# Designing a nanobody against malonic semialdehyde reductase

The target is malonic semialdehyde reductase from Eubacteriales.

Target sequence: MDVLECIRRRRSIRRFKPEKVGRSEIEQLIDCARWAPSWNNCKAVRYTAVENEAELKRIAETLVAPENVRIVGNAPLLLVLSIVKKRSGYERNGTTSTAKGSSWEMFDTGVACQNICLAAHAMGLGTCILASFDEDGVSRQVELPEDEEIIALVACGYPDGSPVPPRRKEVCEILRYRM

Starting nanobody, numbered sequentially along the chain: EVQLVESGGGLVQPGGSLRLSCAASGFTFDDGISYWVRQAPGKGLEWVATIDDKSGTIYYVDSVKGRFTISRDNAKKSLYLQMNSLRAEDTAVYYCARVVFNDDSDSEDSGAKKYRGQGTLVTVSS

Here is the predicted structure of the unmutated complex.
């Protein structure tokens, strides 16, 4: 698939078929994620795959915002994206390297996350990024190491439907030149 | 304009039953997620139950499983909550709510639009 076509056609998929995502597909997604650039190539983003139906239902019913209950409950796969704390945007002595402070953790995870979403689309999968959930609850549920901070969830599966394309601002509305 | 109007609340004894209704207008029940939340006196909002408008798949908070039943009637544009075996801790204002993720008219791809009614009071007391 052409990369520009993939970028333009990827959608947030909120309904999935019941088919499981295979382990080779999951590994391919993470292989694409690890090729994302990061601050000083710090290699801090981590991925936990939740595949178990009972665990997914428990997360859906107890740990996500009401609007996300169906999405997580329907998904055959939930990726938990976390990051090792105090690497991205930090010096070796633990001080922050830039005025953005720890915000590079969010940026690095976002770049890796979008690689997952584009790769999934190219493979015939769909994804939905979720931000409204119980961070401490999900961290305990999936047993994240203490040195990691949860950033986002990504629901993933084979799409059950085609969302209407969204409106976007025109390029001239969001691009400025310095001439 | 999306409107949600709850009814059917009232005073009931422990062990009793009530049926809440939610009349909806300004959208279809064919796509989206409909749910009930409640707010007990002095507490925050608690999610109660969700029904998928398309598949009919249903989810409940643990504290109401086996006692409450969410349902809908797409033809009447109505959402229901049948509440049986009511307990004092079920005392709350109950709100029906809806989430729509795509708007086909003029919305940007922006995630959820959330709608909630004005609520109906349920009091469980002897």
């Amino acid at each position: 698939m052409d990369v520009l076509e993939c970028i333009r056609r990827r959608r947030s998929i909120r309904r999935f078929k019941p088919e499981k995502v295979g382990r080779s597909e999951i590994e391919q997604l993470i292989d694409c994620a690890r090729w994302a650039p990061s601050w000083n190539n710090c290699k801090a983003v981590r991925y936990t795959a939740v595949e178990n139906e009972a665990e997914l239902k428990r997360i859906a019913e107890t740990l996500v915002a009401p609007e996300n209950v169906r999405i997580v409950g329907n998904a055959p796969l939930l990726l938990v994206l976390s990051i090792v704390k105090k690497r991205s945007g930090y010096e070796r002595n633990g001080t922050t390297s830039t005025a953005k402070g720890s915000s590079w953790e969010m940026f690095d995870t976002g770049v890796a996350c979008q690689n997952i979403c584009l790769a999934a689309h190219a493979m015939g999968l769909g994804t939905c990024i979720l931000a409204s959930f119980d961070e401490d609850g999900v961290s305990r549920q999936v047993e994240l190491p203490e040195d990691e901070e949860i950033i986002a969830l990504v629901a993933c599966g084979y799409p059950d439907g085609s969302p209407v394309p969204p409106r976007r601002k025109e390029v001239c509305e969001i691009l400025r030149y310095r001439m | 304009e999306v409107q949600l109007v709850e009814s059917g609340g009232g005073l009931v004894q422990p062990g009793g039953s009530l049926r809440l209704s939610c009349a909806a207008s300004g959208f279809t029940f064919d796509d989206g997620i409909s749910y009930w939340v409640r707010q007990a006196p002095g507490k925050g909002l608690e999610w109660v139950a969700t029904i998928d408008d398309k598949s009919g798949t249903i989810y409940y908070v643990d504290s109401v499983k086996g006692r409450f039943t969410i349902s809908r009637d797409n033809a009447k544009k109505s959402l229901y909550l049948q509440m049986n075996s009511l307990r004092a801790e079920d005392t709350a204002v109950y709100y029906c709510a809806r989430v729509v993720f795509n708007d086909d008219s003029d919305s940007e791809d922006s995630g959820a639009k959330k709608y909630r009614g004005q609520g109906t009071l349920v009091t469980v007391s002897s």

Every structure here is a computer prediction, and every outcome comes from comparing predicted interfaces, not from measurement.

## The three loops and the target's arginines

Problem 1. Binder Y59 in CDR2 rests against target E61, V69, R70 and G73. In CDR3, F101 meets target R14, E67 and I71, while S107 has no regular partner. How does Y59R/F101N/S107F compare with the starting nanobody, the first parent sequence?

Solution. It ranks lower and is dropped, with no reliable placement on the target. Removing two aromatic rings probably costs packing, although neither loss is tested separately here.

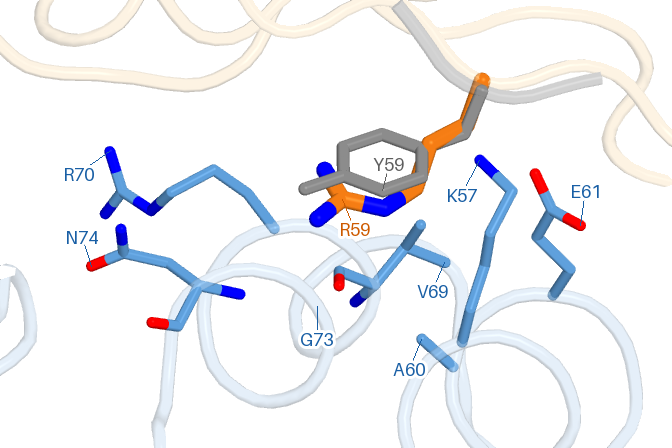
Y59R overlaid on the parent pose, with the old side chain gray, the new one orange, and target residues including E61, V69 and R70 blue. The close-ups each come from a single predicted structure, whose polar contacts are dashed; some don't hold up in repeat predictions, and the text doesn't count them.

Problem 2. Y59R/F101R/D106N replaces the same two packing rings, along with binder D106, which grazes target R167. What happens?

Solution. Predicted binding is weaker, and the parent stays. The new contacts are uncertain, but arginines may be poor replacements for rings beside the positive target residues R14 and R70.

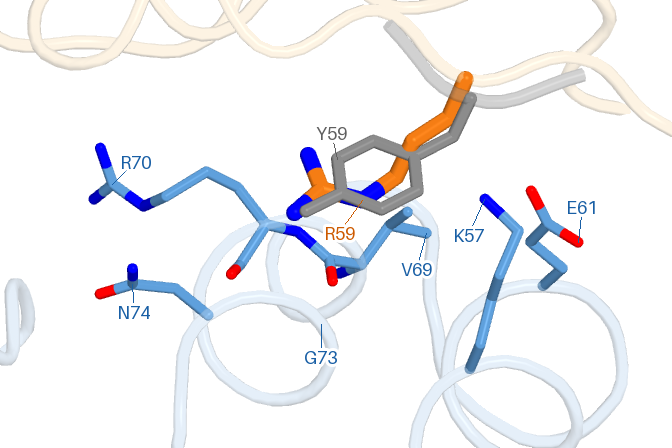
Y59R superimposed on the parent pose, near target E61, V69, R70 and G73.

Problem 3. Binder G32 in CDR1 lightly touches target R15, and G111 in CDR3 just reaches target R14. How does G32Y/G111D fare?

Solution. This candidate scores far below the parent and is discarded. No dependable binding arrangement emerges. Either glycine may permit a loop shape that a larger residue hinders.

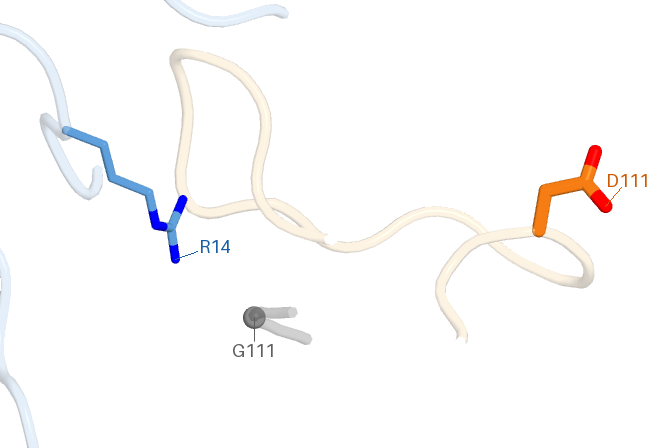
G111D overlaid on the parent pose beside target R14.

Problem 4. In CDR2, K54 packs against target R15 despite their like charges, and binder S55 brushes the same arginine. CDR3's S107 has no lasting contact. What does K54Y/S55D/S107E do?

Solution. The ranking is about the same, so the parent is kept. Y54 still packs on target R15, and D55 forms a salt bridge with target R70 but sits near the negative target D160. Binder Y35, V37 and E108 gain contacts with target E67, P66 and K169 respectively, while binder F101 loses target I71. The gains and costs may cancel.

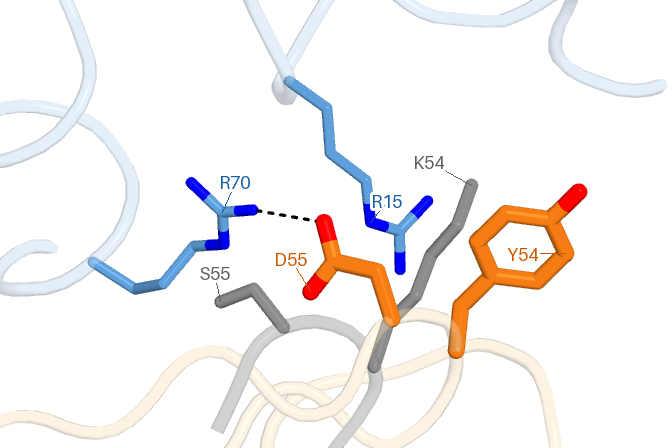
K54Y/S55D with target R15 and R70.

Problem 5. Within CDR3, V99 lies against target E67, F101 against target R14, E67 and I71, and E108 skims target P166. Where does V99L/F101Y/E108D rank?

Solution. It is roughly level with the parent and is not adopted. L99 keeps the packing on target E67. Y101 packs on target R14 and I71 and hydrogen-bonds to the E67 backbone, while the backbones of binder S107 and D108 bond to target R14. These conservative substitutions seem to preserve the chemistry that matters.

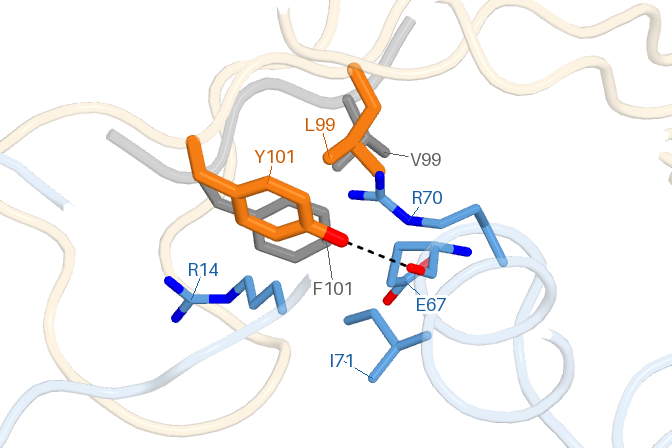
V99L/F101Y with target R14, E67, R70 and I71.

Problem 6. Neither S34 in CDR1 nor S110 in CDR3 touches the target consistently. What follows from S34T/S110K?

Solution. Predicted binding is stronger, and this candidate becomes the parent sequence. Neither new side chain finds a steady partner, but the nanobody shifts and its Y59 gains packing on target K57. Direct contacts at the substituted sites do not explain the gain, which may come from altered loop positioning.

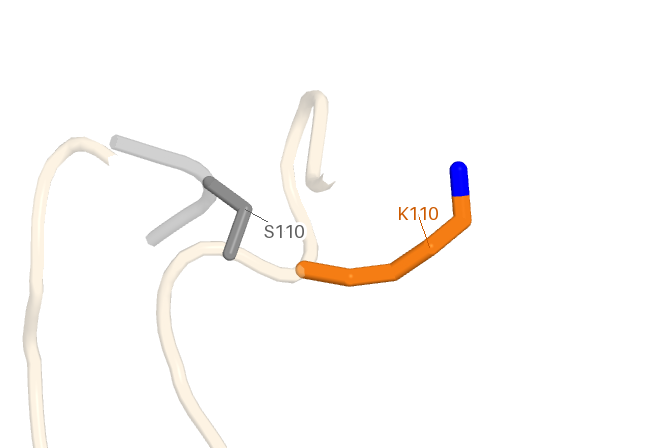
S110K, with the old binder overlaid on the new pose and no target residue close enough to draw.

## CDR3 near target P166 and R167, and the loops beside R15

Problem 7. Binder S105 makes only glancing contact with target P166 and R167. What is the effect of S105G?

Solution. The candidate ranks lower and is set aside. G105 gains backbone hydrogen bonds to target S12, while binder D104 loses its salt bridge to target R167. Glycine may loosen the loop more than the new bonds can repay.

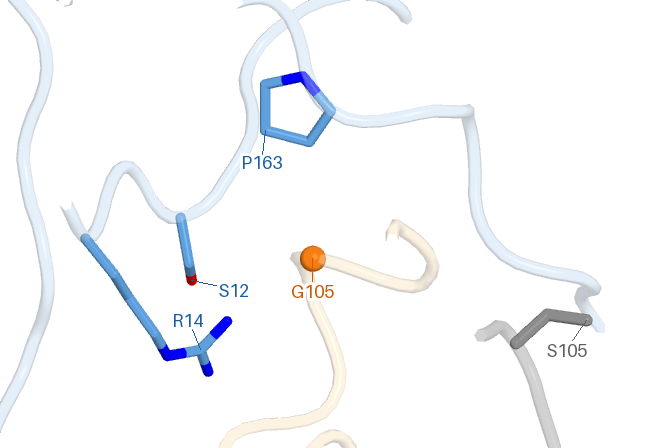
S105G near target S12, R14 and P163, with the old binder overlaid on the new pose.

Problem 8. Binder G32 grazes target R15 and R70, and binder D52 forms a salt bridge with the former and packs on the latter. Binder F101 rests on target R14, E67 and I71. How does G32S/D52P/F101Y compare?

Solution. Predicted binding is far weaker, so the parent stands. The complex cannot be modelled with confidence. Because candidate 5 tolerates F101Y, suspicion falls on losing the glycine or on D52P, which removes a charge partner and constrains the backbone.

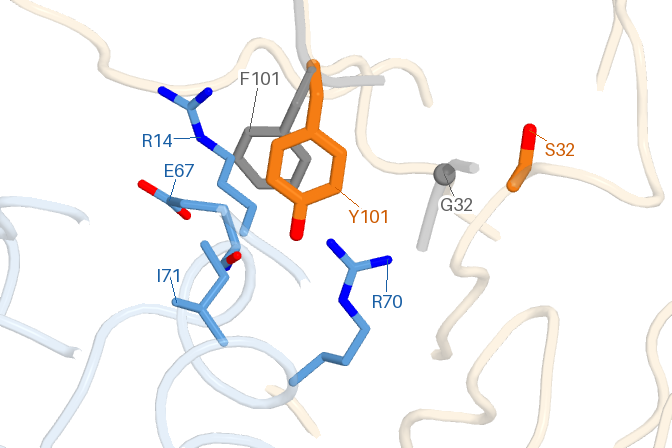
G32S/F101Y placed on the parent pose, with target R14, E67, R70 and I71.

Problem 9. S105D puts an acid in place of the binder serine that skims target P166 and R167. What results?

Solution. The ranking hardly moves, and the parent is retained. D105 only brushes target R14 and P166. Binder K110 gains a hydrogen bond to target S132, and binder D104 loses its bridge to target R167. That bridge also breaks with S105G, so its loss alone probably does not explain that candidate's decline.

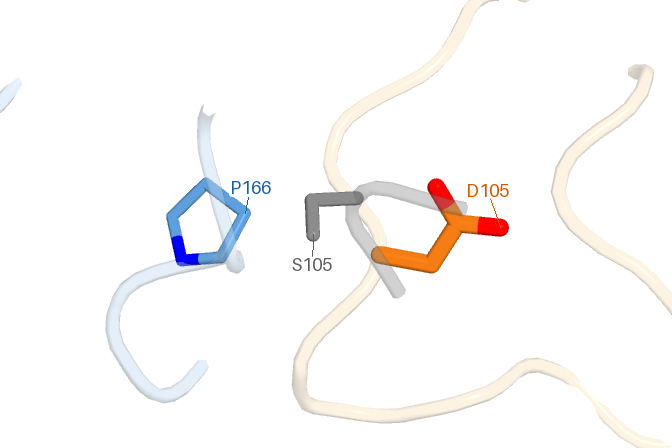
S105D beside target P166, with the old binder superimposed on the new pose.

Problem 10. Binder D104 both packs against target R167 and pairs with its charge. How does D104W do?

Solution. It scores far below the parent and is rejected, with no trustworthy pose to inspect. Since candidate 9 loses the salt bridge at no clear cost, tryptophan's bulk or a changed loop shape is likely to contribute.

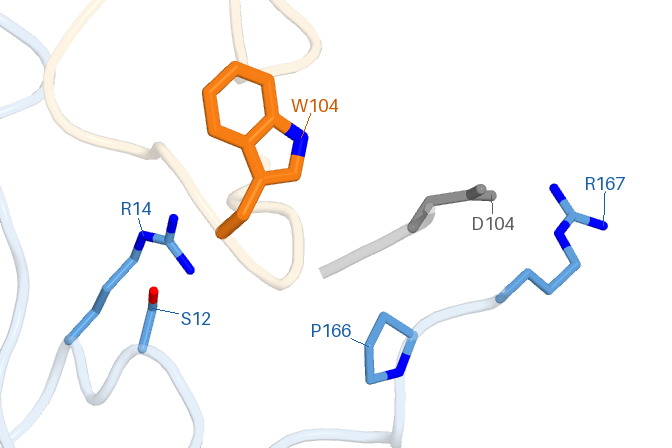
D104W overlaid on the parent pose, with target S12, R14, P166 and R167.

Problem 11. The neighboring binder residue, D103, sits against target P166. What does D103M bring?

Solution. Predicted binding is much weaker, and the substitution is not kept. The nanobody's placement is unresolved. The short, charged aspartate may support the loop or suit this arginine-rich region in a way methionine cannot.

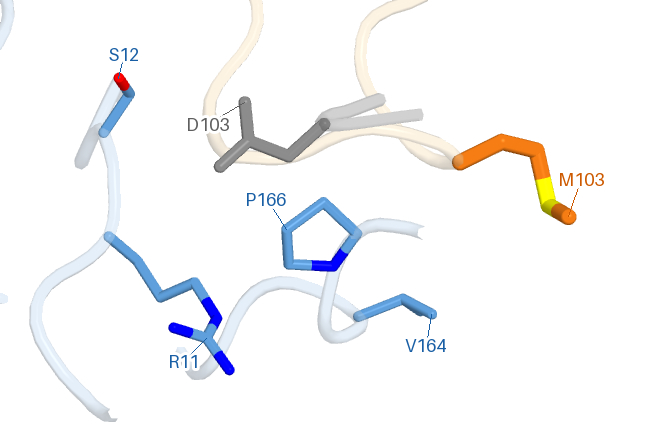
D103M placed on the parent pose, near target R11, S12, V164 and P166.

## The target's helices and the loop around R14

Problem 12. T57 in CDR2 has no consistent target contact. Where does T57K rank?

Solution. It ranks higher and becomes the parent sequence. The new lysine just reaches target E53, G73 and N74, while binder Y59 stops packing on target R70. Attraction to the acidic E53 is a plausible reason, though the contact is slight.

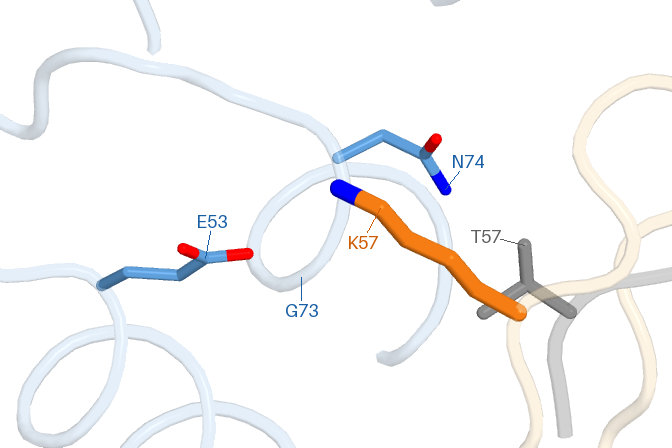
T57K with target E53, G73 and N74.

Problem 13. In this parent, CDR1's I33 packs against target R70. In CDR3, the S105 backbone hydrogen-bonds to target S12, and K113 lacks a steady partner. How does I33Y/S105G/K113T fare?

Solution. The candidate ranks far lower and is dropped. Y33 still meets target R70, but G105 and T113 make no lasting contact. Binder D52 and D106 gain contacts with target R70 and R14 respectively. However, binder D53 loses its salt bridge to target R15, and binder Y59 loses its packing on target K57 and its hydrogen bond to target G73. These losses may matter, but cannot be assigned to one substitution.

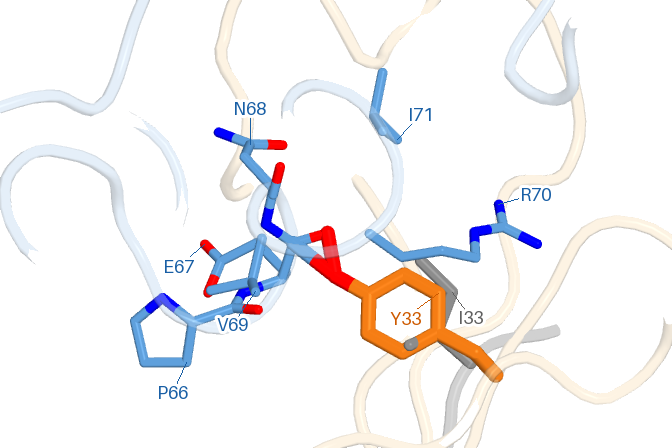
I33Y among target residues including P66, E67, R70 and I71.

Problem 14. I33V trims one carbon from the binder side chain that lies against target R70. What is the outcome?

Solution. Predicted binding is far weaker, so I33 stays. Valine still packs on target R70, but binder Y59 loses its bond to the target G73 backbone, and binder D62 its salt bridge to target R58. Binder K65 also moves away from the like charge of that arginine. Isoleucine's exact shape may seat the nanobody for these distant contacts.

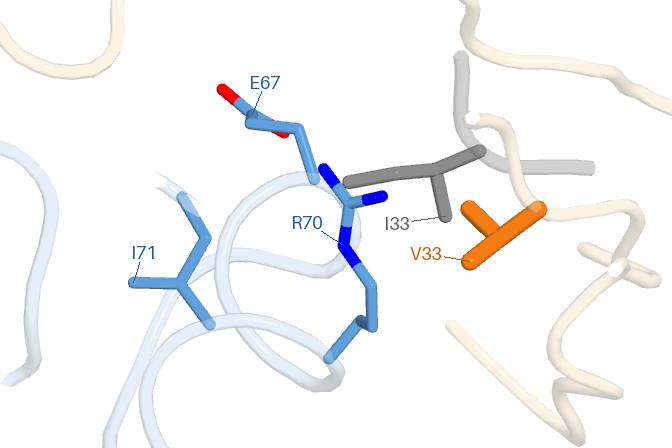
I33V with target E67, R70 and I71.

Problem 15. In CDR3, E108 lightly touches target R14 and I129, and K114 forms a salt bridge with target E67. What does E108D/K114E do?

Solution. It scores far below the parent and is discarded, with no reliable pose. K114E is the likelier cause, because it turns attraction to target E67 into repulsion. E108D is tolerated in candidate 5, although on a different parent.

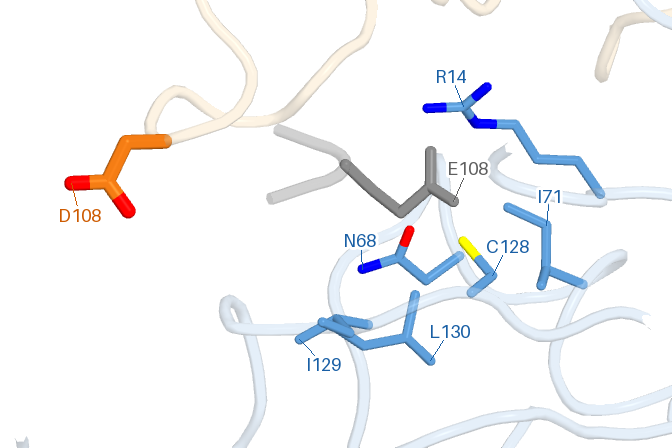
E108D overlaid on the parent pose, near target R14, N68, I71 and I129.

Problem 16. Binder F101 now packs against target R14 and I71. How does F101Q compare?

Solution. This candidate ranks much lower, and phenylalanine is retained. Q101 reaches target R14 but no longer I71. Binder K57 gains a hydrogen bond to target N74, yet binder D53, Y59 and D62 lose their polar links to target R15, G73 and R58 respectively. An aromatic ring apparently spans the arginine and the hydrophobic isoleucine better than a flexible amide does.

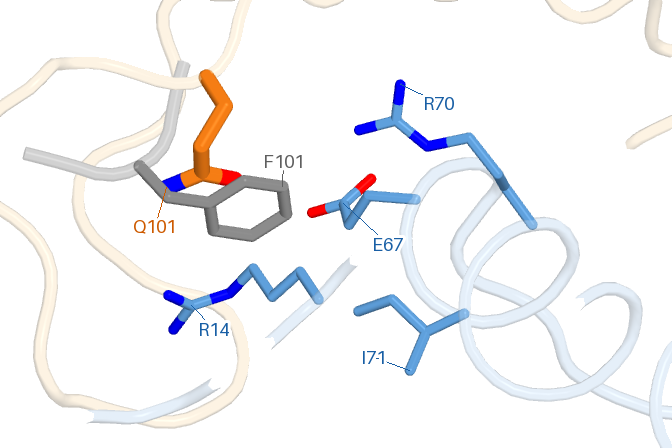
F101Q with target R14, E67, R70 and I71.

Problem 17. K113 in CDR3 has no persistent contact with the target. What happens with K113T alone?

Solution. Predicted binding is far weaker, and the parent stays. T113 also lacks a steady partner, but the nanobody adopts a different pose. Local contacts offer no explanation, though the lysine may help shape CDR3. This substitution could also account for candidate 13, leaving the effect of I33Y unknown.

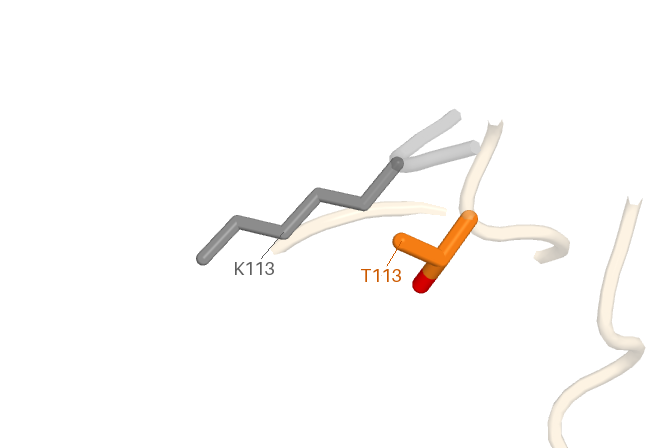
K113T, with no target residue near enough to draw.

Problem 18. In CDR2, S55 has no regular partner and I58 grazes target K57 and E61. The backbone of binder S105 bonds to target S12. Where does S55T/I58P/S105D rank?

Solution. It scores above the parent and is kept. T55 has no steady contact, the P58 backbone hydrogen-bonds to target K57, and the D105 backbone bonds to target S12 and R14. The binder's own K57 also gains packing on target K57. Proline may stiffen CDR2 usefully, and S105D alone is neutral on an earlier parent, but the gain belongs to the combination.

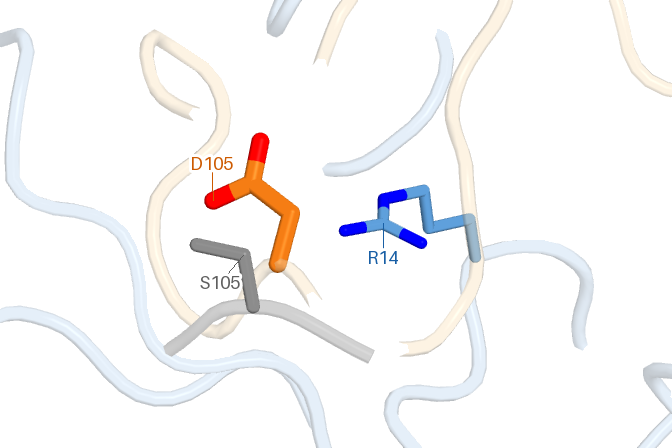
S105D beside target R14.

## The whole interface

Candidate 18 is the best design overall. It carries S34T/S55T/T57K/I58P/S105D/S110K and ranks far higher than the starting nanobody.

Final sequence: EVQLVESGGGLVQPGGSLRLSCAASGFTFDDGITYWVRQAPGKGLEWVATIDDKTGKPYYVDSVKGRFTISRDNAKKSLYLQMNSLRAEDTAVYYCARVVFNDDDDSEDKGAKKYRGQGTLVTVSS

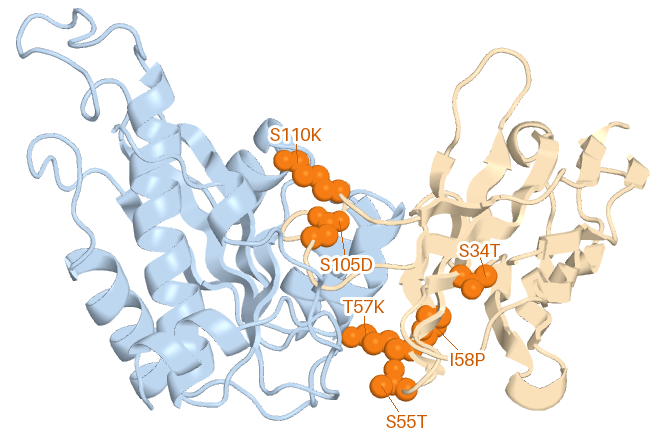
The final complex, with the target pale blue, the binder pale orange, and side chains that differ from the start as orange spheres.

The predictions favor aromatic and hydrophobic packing along the target's helices. Binder position 33 prefers isoleucine to valine against target R70 and I71, and binder position 101 wants an aromatic ring between target R14 and I71. Binder Y35, W47 and Y59 together cover target K57, E61, P66, V69 and G73, although none is tested alone.

Around this packing, the favored design pairs opposite charges. Binder D53, D62 and D106 meet target R15, R58 and R10, while binder K57, K65 and K114 meet target E53, E61 and E67. Binder P58 and D105 add backbone hydrogen bonds.

In the binder, the predictions argue against large hydrophobic replacements for D103 or D104, glutamine at 101, and threonine at 113, even though that position makes no steady contact. With less certainty, because the substitutions come in combinations, they also favor keeping G32, D52, Y59 and G111, and avoiding a charge reversal at K114.